Designing a nanobody against a Helicobacter YkgJ family protein

The target is a YkgJ family cysteine cluster protein from Helicobacter, possibly a single domain of it.

Target sequence: MQDKVDSKKHTQESIIKKDGFDFAFNTGKCSECGGKCCYGESGYIFASIAEIERISAFLNIPFEDFCLRYIKKVGTRFSLIEKKCDDVEKGISCVFFDEKSLKCSIYEVRPKQCQTFPFWSMYKEDKNELVSRCIGVII

Starting nanobody: EVQLVESGGGLVQPGRSLTLSCAASGSFFFGPYDGWYRQAPGKQRELVAAIFFRGTKYADSVKGRFTISRDNAKNSIYLQMNSLRPEDTALYYCAREDILDGSDTYWGQGTQVTVSS

Backbone model:
């Protein structure tokens, strides 16, 4: 019996490994994640000037207006601003976390900090929180 | 150059509280990840508490007793330690990762906490 037709699923996986880490990461799982890396407790989402320029262009917002609305200066660095989630249990999120879709609205142009997750050195020692937060992590 | 300075350690009786502080010298303390670690003599260094990108983590041995917090205006992180026990005796370090500059970990010199009667 041949099964055919319904949909062409893209089955290509982007499995990433990094030296010094004892886990791998399937980037294809980010579409199923529910955005767990975008919310929780307050934090900084650092971005370079070049990254801010790319985000503003992606959103079709003039650079100066974008910075006034979405950027705060933190010492010598710049961070995206945050918002309180409508769902109190989610806490605080990046301003670009869309609670309706549960996805980052700027995923395509997200800052390097968000791109390097989950390969942060704190996860070399203890991966329990990471595994519960990120379904893409492969032990 | 970033320097981390811990303070607040000391000798206390079991059941008492201490608050540890960690301040970054210079113009900033701007990691997305901050944590407290401890090391007792002859033991491996262990994570005590961390502020992750969007959450916190505590070692099982300190859950419900210790609380990590961050004050960005003062460029500092804190560890509130309640109901201290003799097994909490250790040298406590704060640590910061800067993933924007190549994933370096910066450590303070440590502050001693001794819990004994």
């Amino acid at each position: 019996m041949q099964d055919k037709v319904d949909s062409k699923k893209h089955t290509q996986e982007s499995i990433i490994k990094k030296d010094g880490f004892d886990f791998a990461f399937n980037t294809g799982k980010c579409s199923e994640c529910g955005g767990k890396c975008c919310y929780g407790e307050s934090g900084y989402i650092f971005a370079s000037i070049a990254e801010i320029e790319r985000i503003s262009a992606f959103l079709n917002i003039p650079f100066e207006d974008f910075c006034l609305r979405y950027i705060k200066k933190v010492g010598t660095r710049f961070s995206l601003i945050e918002k309180k989630c409508d769902d109190v249990e989610k806490g605080i999120s990046c301003v670009f976390f869309d609670e309706k879709s549960l996805k980052c609205s700027i995923y395509e142009v997200r800052p390097k900090q968000c791109q390097t997750f989950p390969f942060w050195s704190m996860y070399k020692e203890d991966k329990n929180e990471l595994v519960s937060r990120c379904i893409g992590v492969i032990i | 150059e970033v320097q981390l300075v811990e303070s607040g350690g000391g000798l206390v009786q079991p059941g008492r509280s201490l608050t540890l502080s960690c301040a970054a010298s210079g113009s900033f303390f701007f990691g997305p990840y901050d944590g407290w670690y401890r090391q007792a003599p002859g033991k491996q260094r262990e994570l005590v508490a961390a502020i992750f990108f969007r959450g916190t983590k505590y070692a099982d041995s300190v859950k419900g007793r210790f609380t990590i917090s961050r004050d960005n205006a003062k460029n500092s992180i804190y560890l509130q330690m309640n109901s201290l026990r003799p097994e909490d005796t250790a040298l406590y370090y704060c640590a910061r990762e800067d993933i924007l500059d190549g994933s370096d970990t910066y450590w303070g010199q440590g502050t001693q906490v001794t819990v004994s009667s």

The site on the target takes in the stretch from Cys37 to Phe46, the strand residues Arg77 and Glu82, and helix and loop residues between Gln113 and Arg133. Numbering runs sequentially along each chain, without an antibody scheme, and CDR1, CDR2 and CDR3 are the nanobody's binding loops.

Every structure and change in binding here is computed, not measured. Each variant is built on, and compared with, the best design so far, called the parent. The first parent, the starting nanobody, has no reliable predicted position on the target.

Variant 1. Tyr33Arg, in CDR1, is predicted to be deleterious. An aromatic ring gives way to a flexible, positively charged side chain, but neither version docks convincingly, so contacts cannot explain the loss.

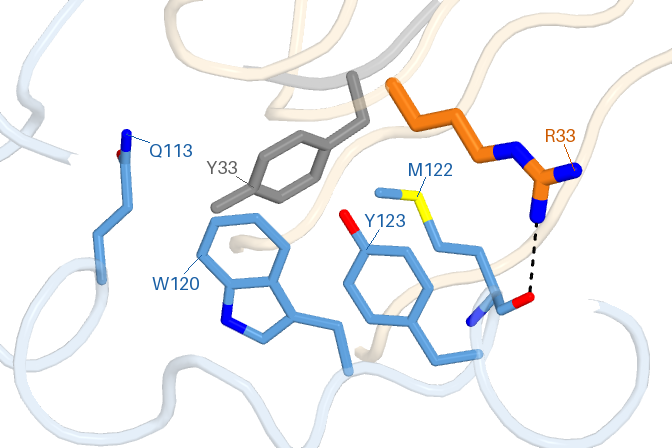
Tyr33Arg with target Gln113, Trp120, Met122 and Tyr123, showing the old side chain in gray, the new one in orange and target residues in blue. In every panel, a dashed line is a polar contact in that particular model; the description keeps to bonds found in a majority of the models.

Variant 2. With Gly31Asp in CDR1 and Phe52Asp in CDR2, the modelled interaction gets weaker. The pair adds negative charge at the expense of a flexible glycine and a hydrophobic ring. The pose stays uncertain, and neither swap can be singled out.

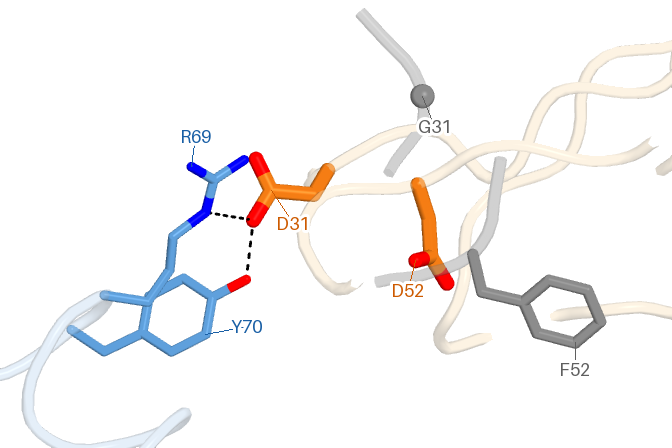
Gly31Asp and Phe52Asp with target Arg69 and Tyr70, the parent laid onto the variant's pose.

Variant 3. The CDR2 swap Arg54Asn weakens the modelled interaction. Asparagine lacks arginine's reach and charge, and either might matter, although no trustworthy pose yet identifies a partner on the target.

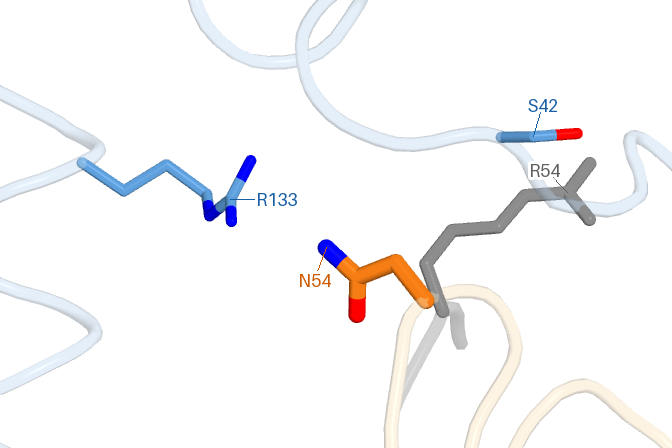
Arg54Asn with target Ser42 and Arg133, the parent laid onto the variant's pose.

Variant 4. Phe30Asp, in CDR1, is predicted to be neutral, and the parent is kept. The docking remains unresolved, but tolerance of so different a side chain suggests that this ring contributes little.

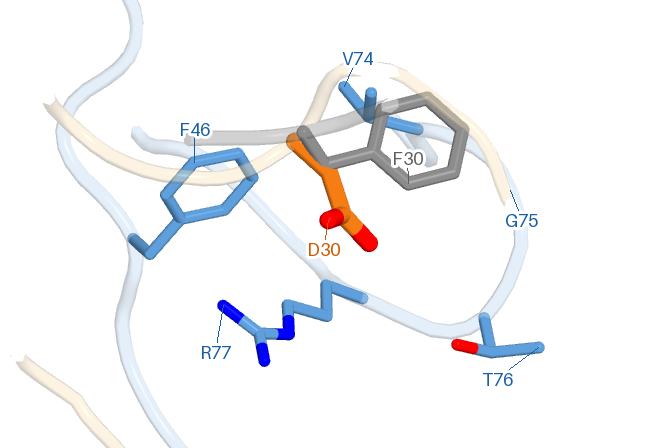
Phe30Asp with target Phe46 and Val74 through Arg77.

Variant 5. For Ala50Tyr in CDR2, the predicted effect is deleterious. There may be too little room for a ring where a methyl group sits, though without a settled pose that is a guess.

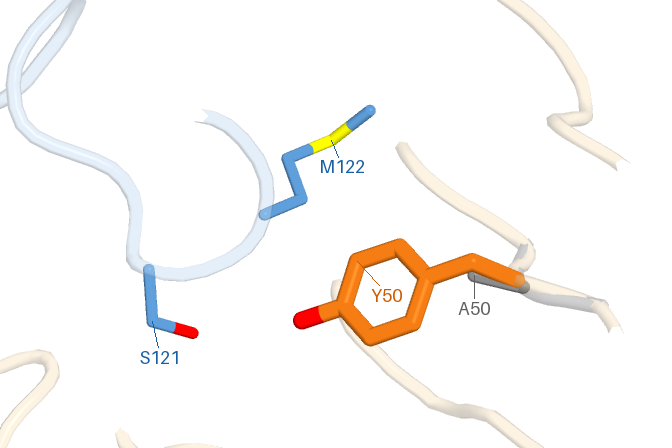
Ala50Tyr with target Ser121 and Met122, the parent laid onto the variant's pose.

Variant 6. Pro32Phe, in CDR1, makes the modelled interaction weaker. Proline restricts the backbone, so a bulky, less constrained phenylalanine could alter the loop's shape. There are no dependable contacts to check this against.

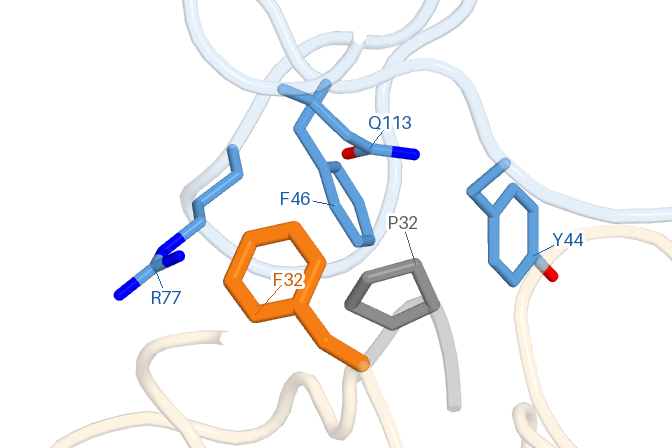
Pro32Phe with target Tyr44, Phe46, Arg77 and Gln113.

Variant 7. Phe30Gly, in CDR1, is predicted to be beneficial and becomes the parent. The nanobody now takes a defined pose, with a hydrogen bond between the backbones of its Gly30 and target Tyr44. Since aspartate also removes the ring and brings no gain, glycine's tiny size or flexibility probably lets the loop approach the target.

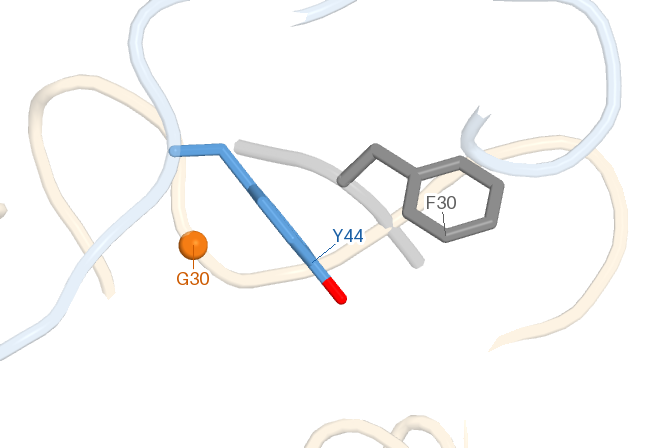
Phe30Gly with target Tyr44, the earlier binder laid onto the variant's pose.

Variant 8. With Phe29Met in CDR1 and Gly55Asn in CDR2, the modelled interaction gets much weaker. In the parent, Phe29 only grazes target Tyr44, and Gly55 brushes target Glu41 and Arg133, yet the variant loses its defined pose. Such light contacts explain little. Crowding at position 55 is possible, but either swap could be responsible.

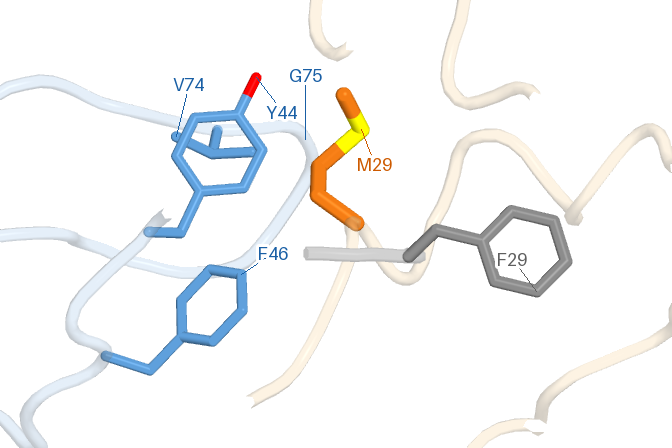
Phe29Met with target Tyr44, Phe46, Val74 and Gly75.

Variant 9. Pairing Gly30Ile in CDR1 with Glu97His in CDR3 is predicted to be deleterious. Position 30 trades its backbone hydrogen bond to target Tyr44 for faint contact with Phe46 and Arg77. The nanobody's Glu97 hydrogen bonds to target Ser121, which His97 merely skims. Elsewhere, Phe29 gains packing on the target while Phe28 and Phe52 lose some. The lost hydrogen bonds are a plausible cause, with the blame undivided.

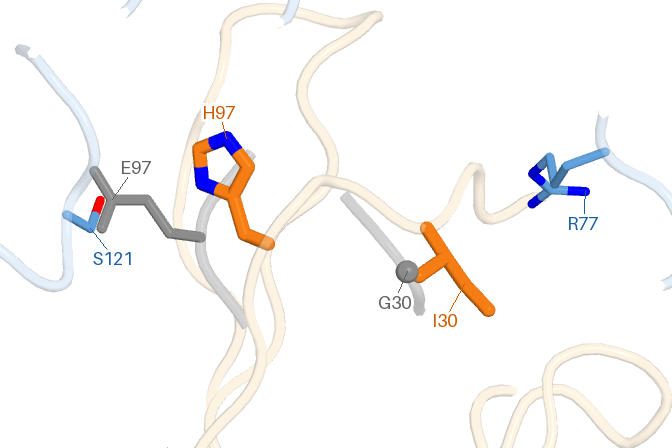
Gly30Ile and Glu97His with target Arg77 and Ser121, the parent laid onto the variant's pose.

Variant 10. Gly31Leu, in CDR1, makes the modelled interaction much stronger and is carried forward. Glycine hardly reaches target Tyr44, Phe46 and Gln113, whereas leucine packs against Tyr44 and Gln113, apparently filling a space beside the aromatic ring with hydrophobic bulk. The pose also shifts: the nanobody's Phe29 backbone hydrogen bonds to target Arg77, Ile51 meets target Glu41, and Phe53 meets target Gly43. These gains seem to outweigh losing Gly30's bond to Tyr44 and Phe28's packing on target Val74 and Gly75.

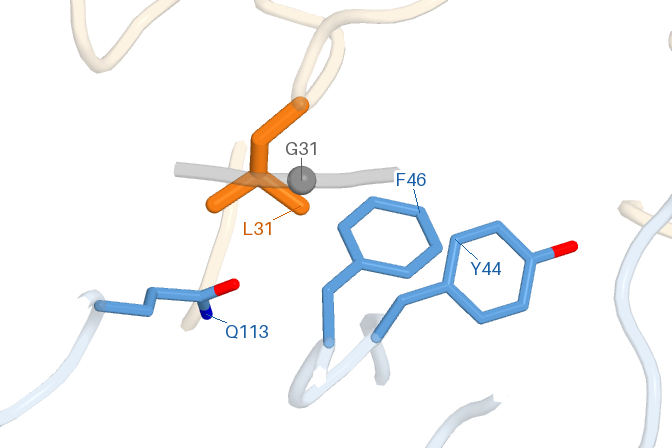
Gly31Leu with target Tyr44, Phe46 and Gln113.

Variant 11. Phe52His and Lys57Thr, both in CDR2, are together predicted to be strongly deleterious. In the parent, Phe52 rests against target Met122 and Glu129, and Lys57 forms a salt bridge with target Asp126. The variant no longer docks reliably. Histidine is a more polar partner for methionine, and threonine cannot form the salt bridge, so both may contribute.

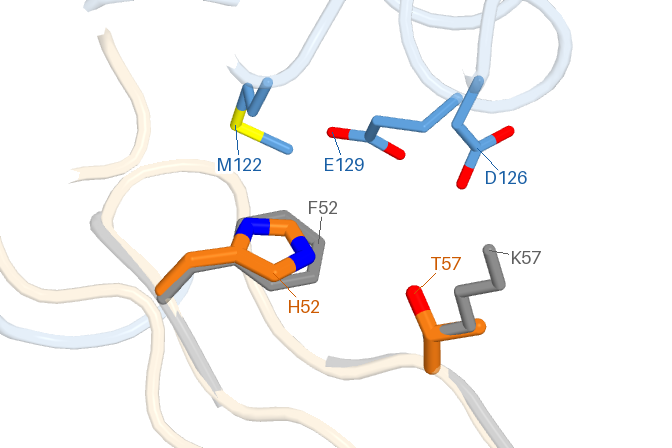
Phe52His and Lys57Thr with target Met122, Asp126 and Glu129, the variant laid onto the parent's pose.

Variant 12. With Tyr33Met in CDR1 and Glu97Arg in CDR3, the modelled interaction gets stronger, and both swaps join the parent. Their own contacts do not explain why. Met33 touches target Met122 less than tyrosine does, and in this pose neither residue at position 97 holds a steady contact. The backbones of nanobody Phe28 and Gly30 do gain hydrogen bonds to target Arg77, suggesting an indirect adjustment of CDR1 by one swap or both.

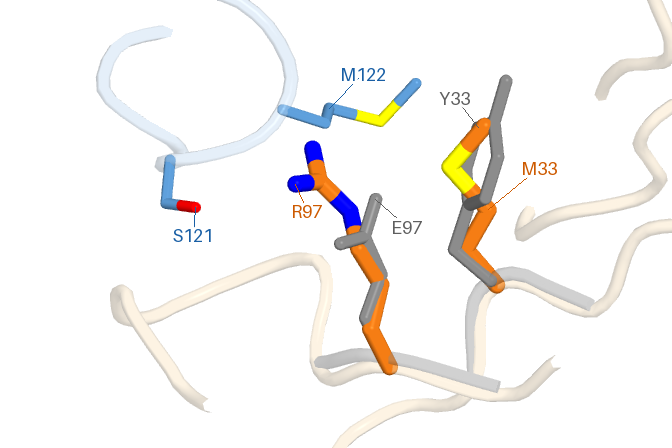
Tyr33Met and Glu97Arg with target Ser121 and Met122.

Variant 13. The CDR2 swap Phe52Leu is predicted to be deleterious. Leucine keeps the packing against target Met122 and Glu129, but neighbouring Phe53 loses its hold on target Gly43, Tyr44 and Ile45. New contacts from nanobody Leu31, Pro32 and Arg70 apparently fail to compensate. The ring at 52 may help position the rest of the loop.

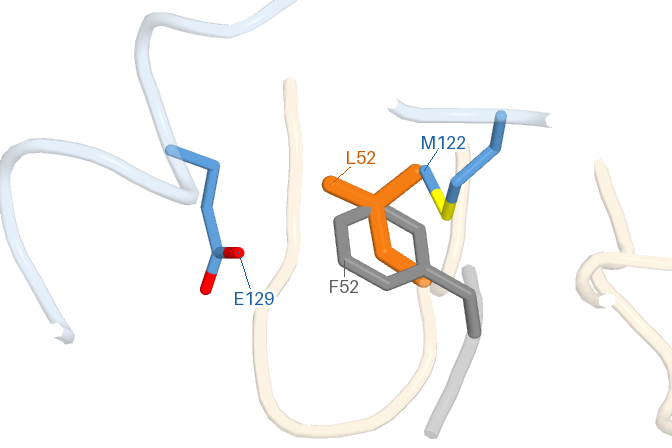
Phe52Leu with target Met122 and Glu129.

Variant 14. Gly55Ile, in CDR2, greatly weakens the modelled interaction. Isoleucine presses against target Glu129 and Arg133, which glycine only brushes, and other contacts appear, including a salt bridge from Arg97 to target Glu125. However, nanobody Leu31, Ile51 and Phe52 lose their packing on target Tyr44, Glu41 and Glu129, respectively. A branched side chain here probably acts as a wedge or distorts the loop's turn.

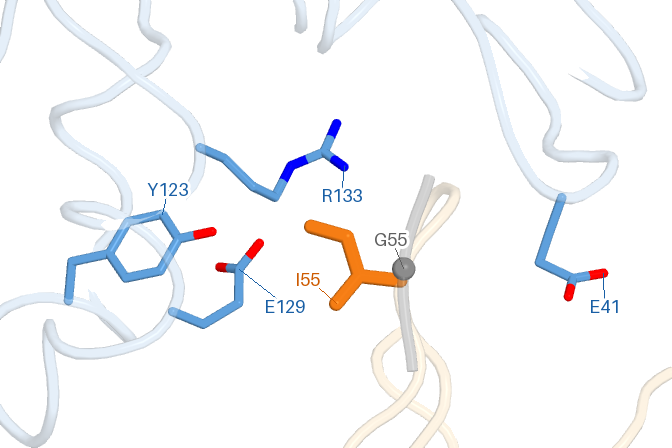
Gly55Ile with target Glu41, Tyr123, Glu129 and Arg133.

Variant 15. For Arg54Lys in CDR2, the predicted effect is deleterious. Both residues lie along target Cys38 to Gly40, form a salt bridge with Glu82 and bond through their backbone to Arg133. Lysine keeps a side-chain hydrogen bond to the target backbone at Glu41 and adds one at Ile92, but loses the bond to Cys38, the backbone pairing with Glu41 and the packing on Ser93. Charge alone seems insufficient: arginine's broad guanidinium group can donate hydrogen bonds across a wider span.

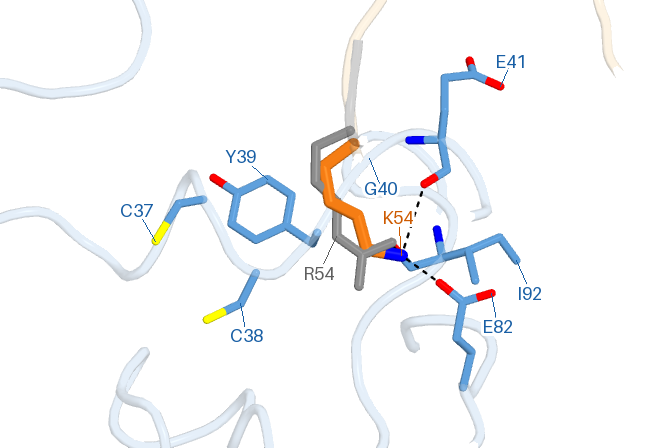
Arg54Lys with target Cys37 through Glu41, Glu82 and Ile92.

Variant 16. With Leu100Trp in CDR3, the modelled interaction gets weaker. Tryptophan preserves leucine's packing on target Gln113 and Trp120 and its backbone pairing with Ser121, while adding contact with Lys112 and hydrogen bonds to Thr116 and Ser121. These contacts do not account for the result, a reminder that touching more of the target need not improve a design.

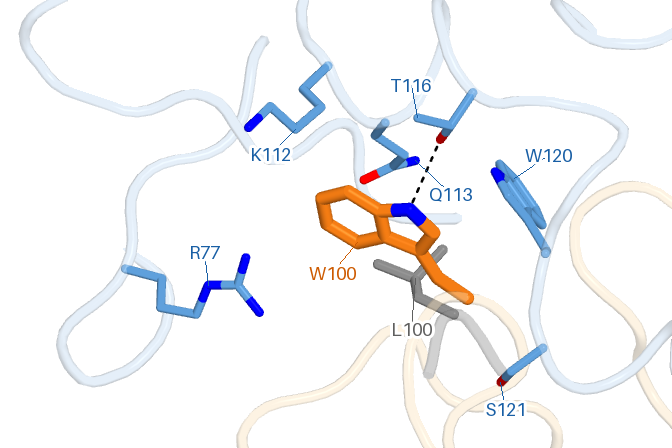
Leu100Trp with target Arg77, Lys112, Gln113, Thr116, Trp120 and Ser121.

Variant 17. Arg54His, in CDR2, is predicted to be strongly deleterious. Arginine ties the target's Cys38 to Glu41 stretch to Glu82, and with histidine the whole pose becomes uncertain. Shorter and mostly uncharged, histidine probably cannot sustain even the part of that network that lysine keeps.

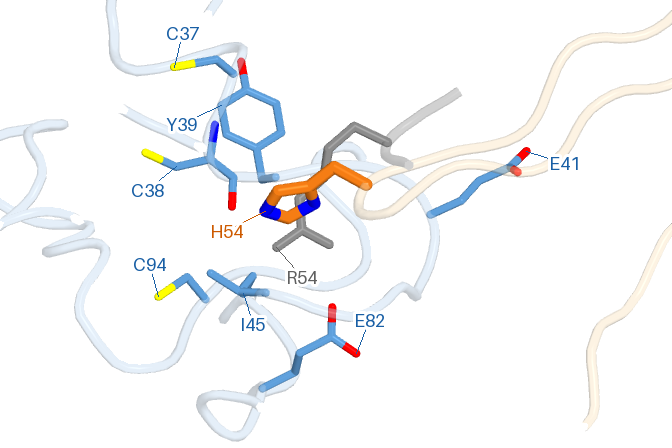
Arg54His with target Cys37, Cys38, Tyr39, Glu41, Ile45, Glu82 and Cys94.

The best design overall is variant 12, carrying Phe30Gly, Gly31Leu, Tyr33Met and Glu97Arg. Its modelled interaction is much stronger than the starting nanobody's, and its interface is predicted with confidence.

Final nanobody: EVQLVESGGGLVQPGRSLTLSCAASGSFFGLPMDGWYRQAPGKQRELVAAIFFRGTKYADSVKGRFTISRDNAKNSIYLQMNSLRPEDTALYYCARRDILDGSDTYWGQGTQVTVSS

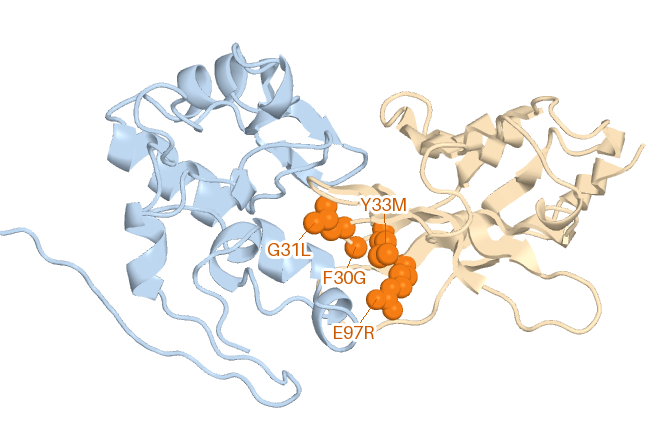
The final complex, with the target in pale blue, the nanobody in pale orange and side chains that differ from the start as orange spheres.

Against this target, the predictions favor a CDR1 with glycine at 30 and a hydrophobic leucine at 31, set against target Tyr44, Phe46 and Gln113, while the backbone of positions 28 to 30 hydrogen bonds to target Arg77. Met33 and Arg97 are supported only as a pair.

In CDR2, they favor arginine at 54 to reach target Glu82 and the backbone of Cys38 and Glu41, phenylalanine at 52 against target Met122 and Glu129, and glycine at 55. Phe53's packing on target Gly43 to Ile45 and Trp120, and Lys57's salt bridge to target Asp126, also belong to the interface, though neither is tested alone. In CDR3, the aliphatic Ile99 and Leu100 pack around target Trp120 and pair with the backbone just beyond it.

The predictions argue against replacing Arg54, even with lysine, giving up the phenyl ring at 52, adding bulk at 55 or enlarging Leu100 to tryptophan. Tyr33Arg, Ala50Tyr and Pro32Phe are also disfavored, at least in the starting nanobody.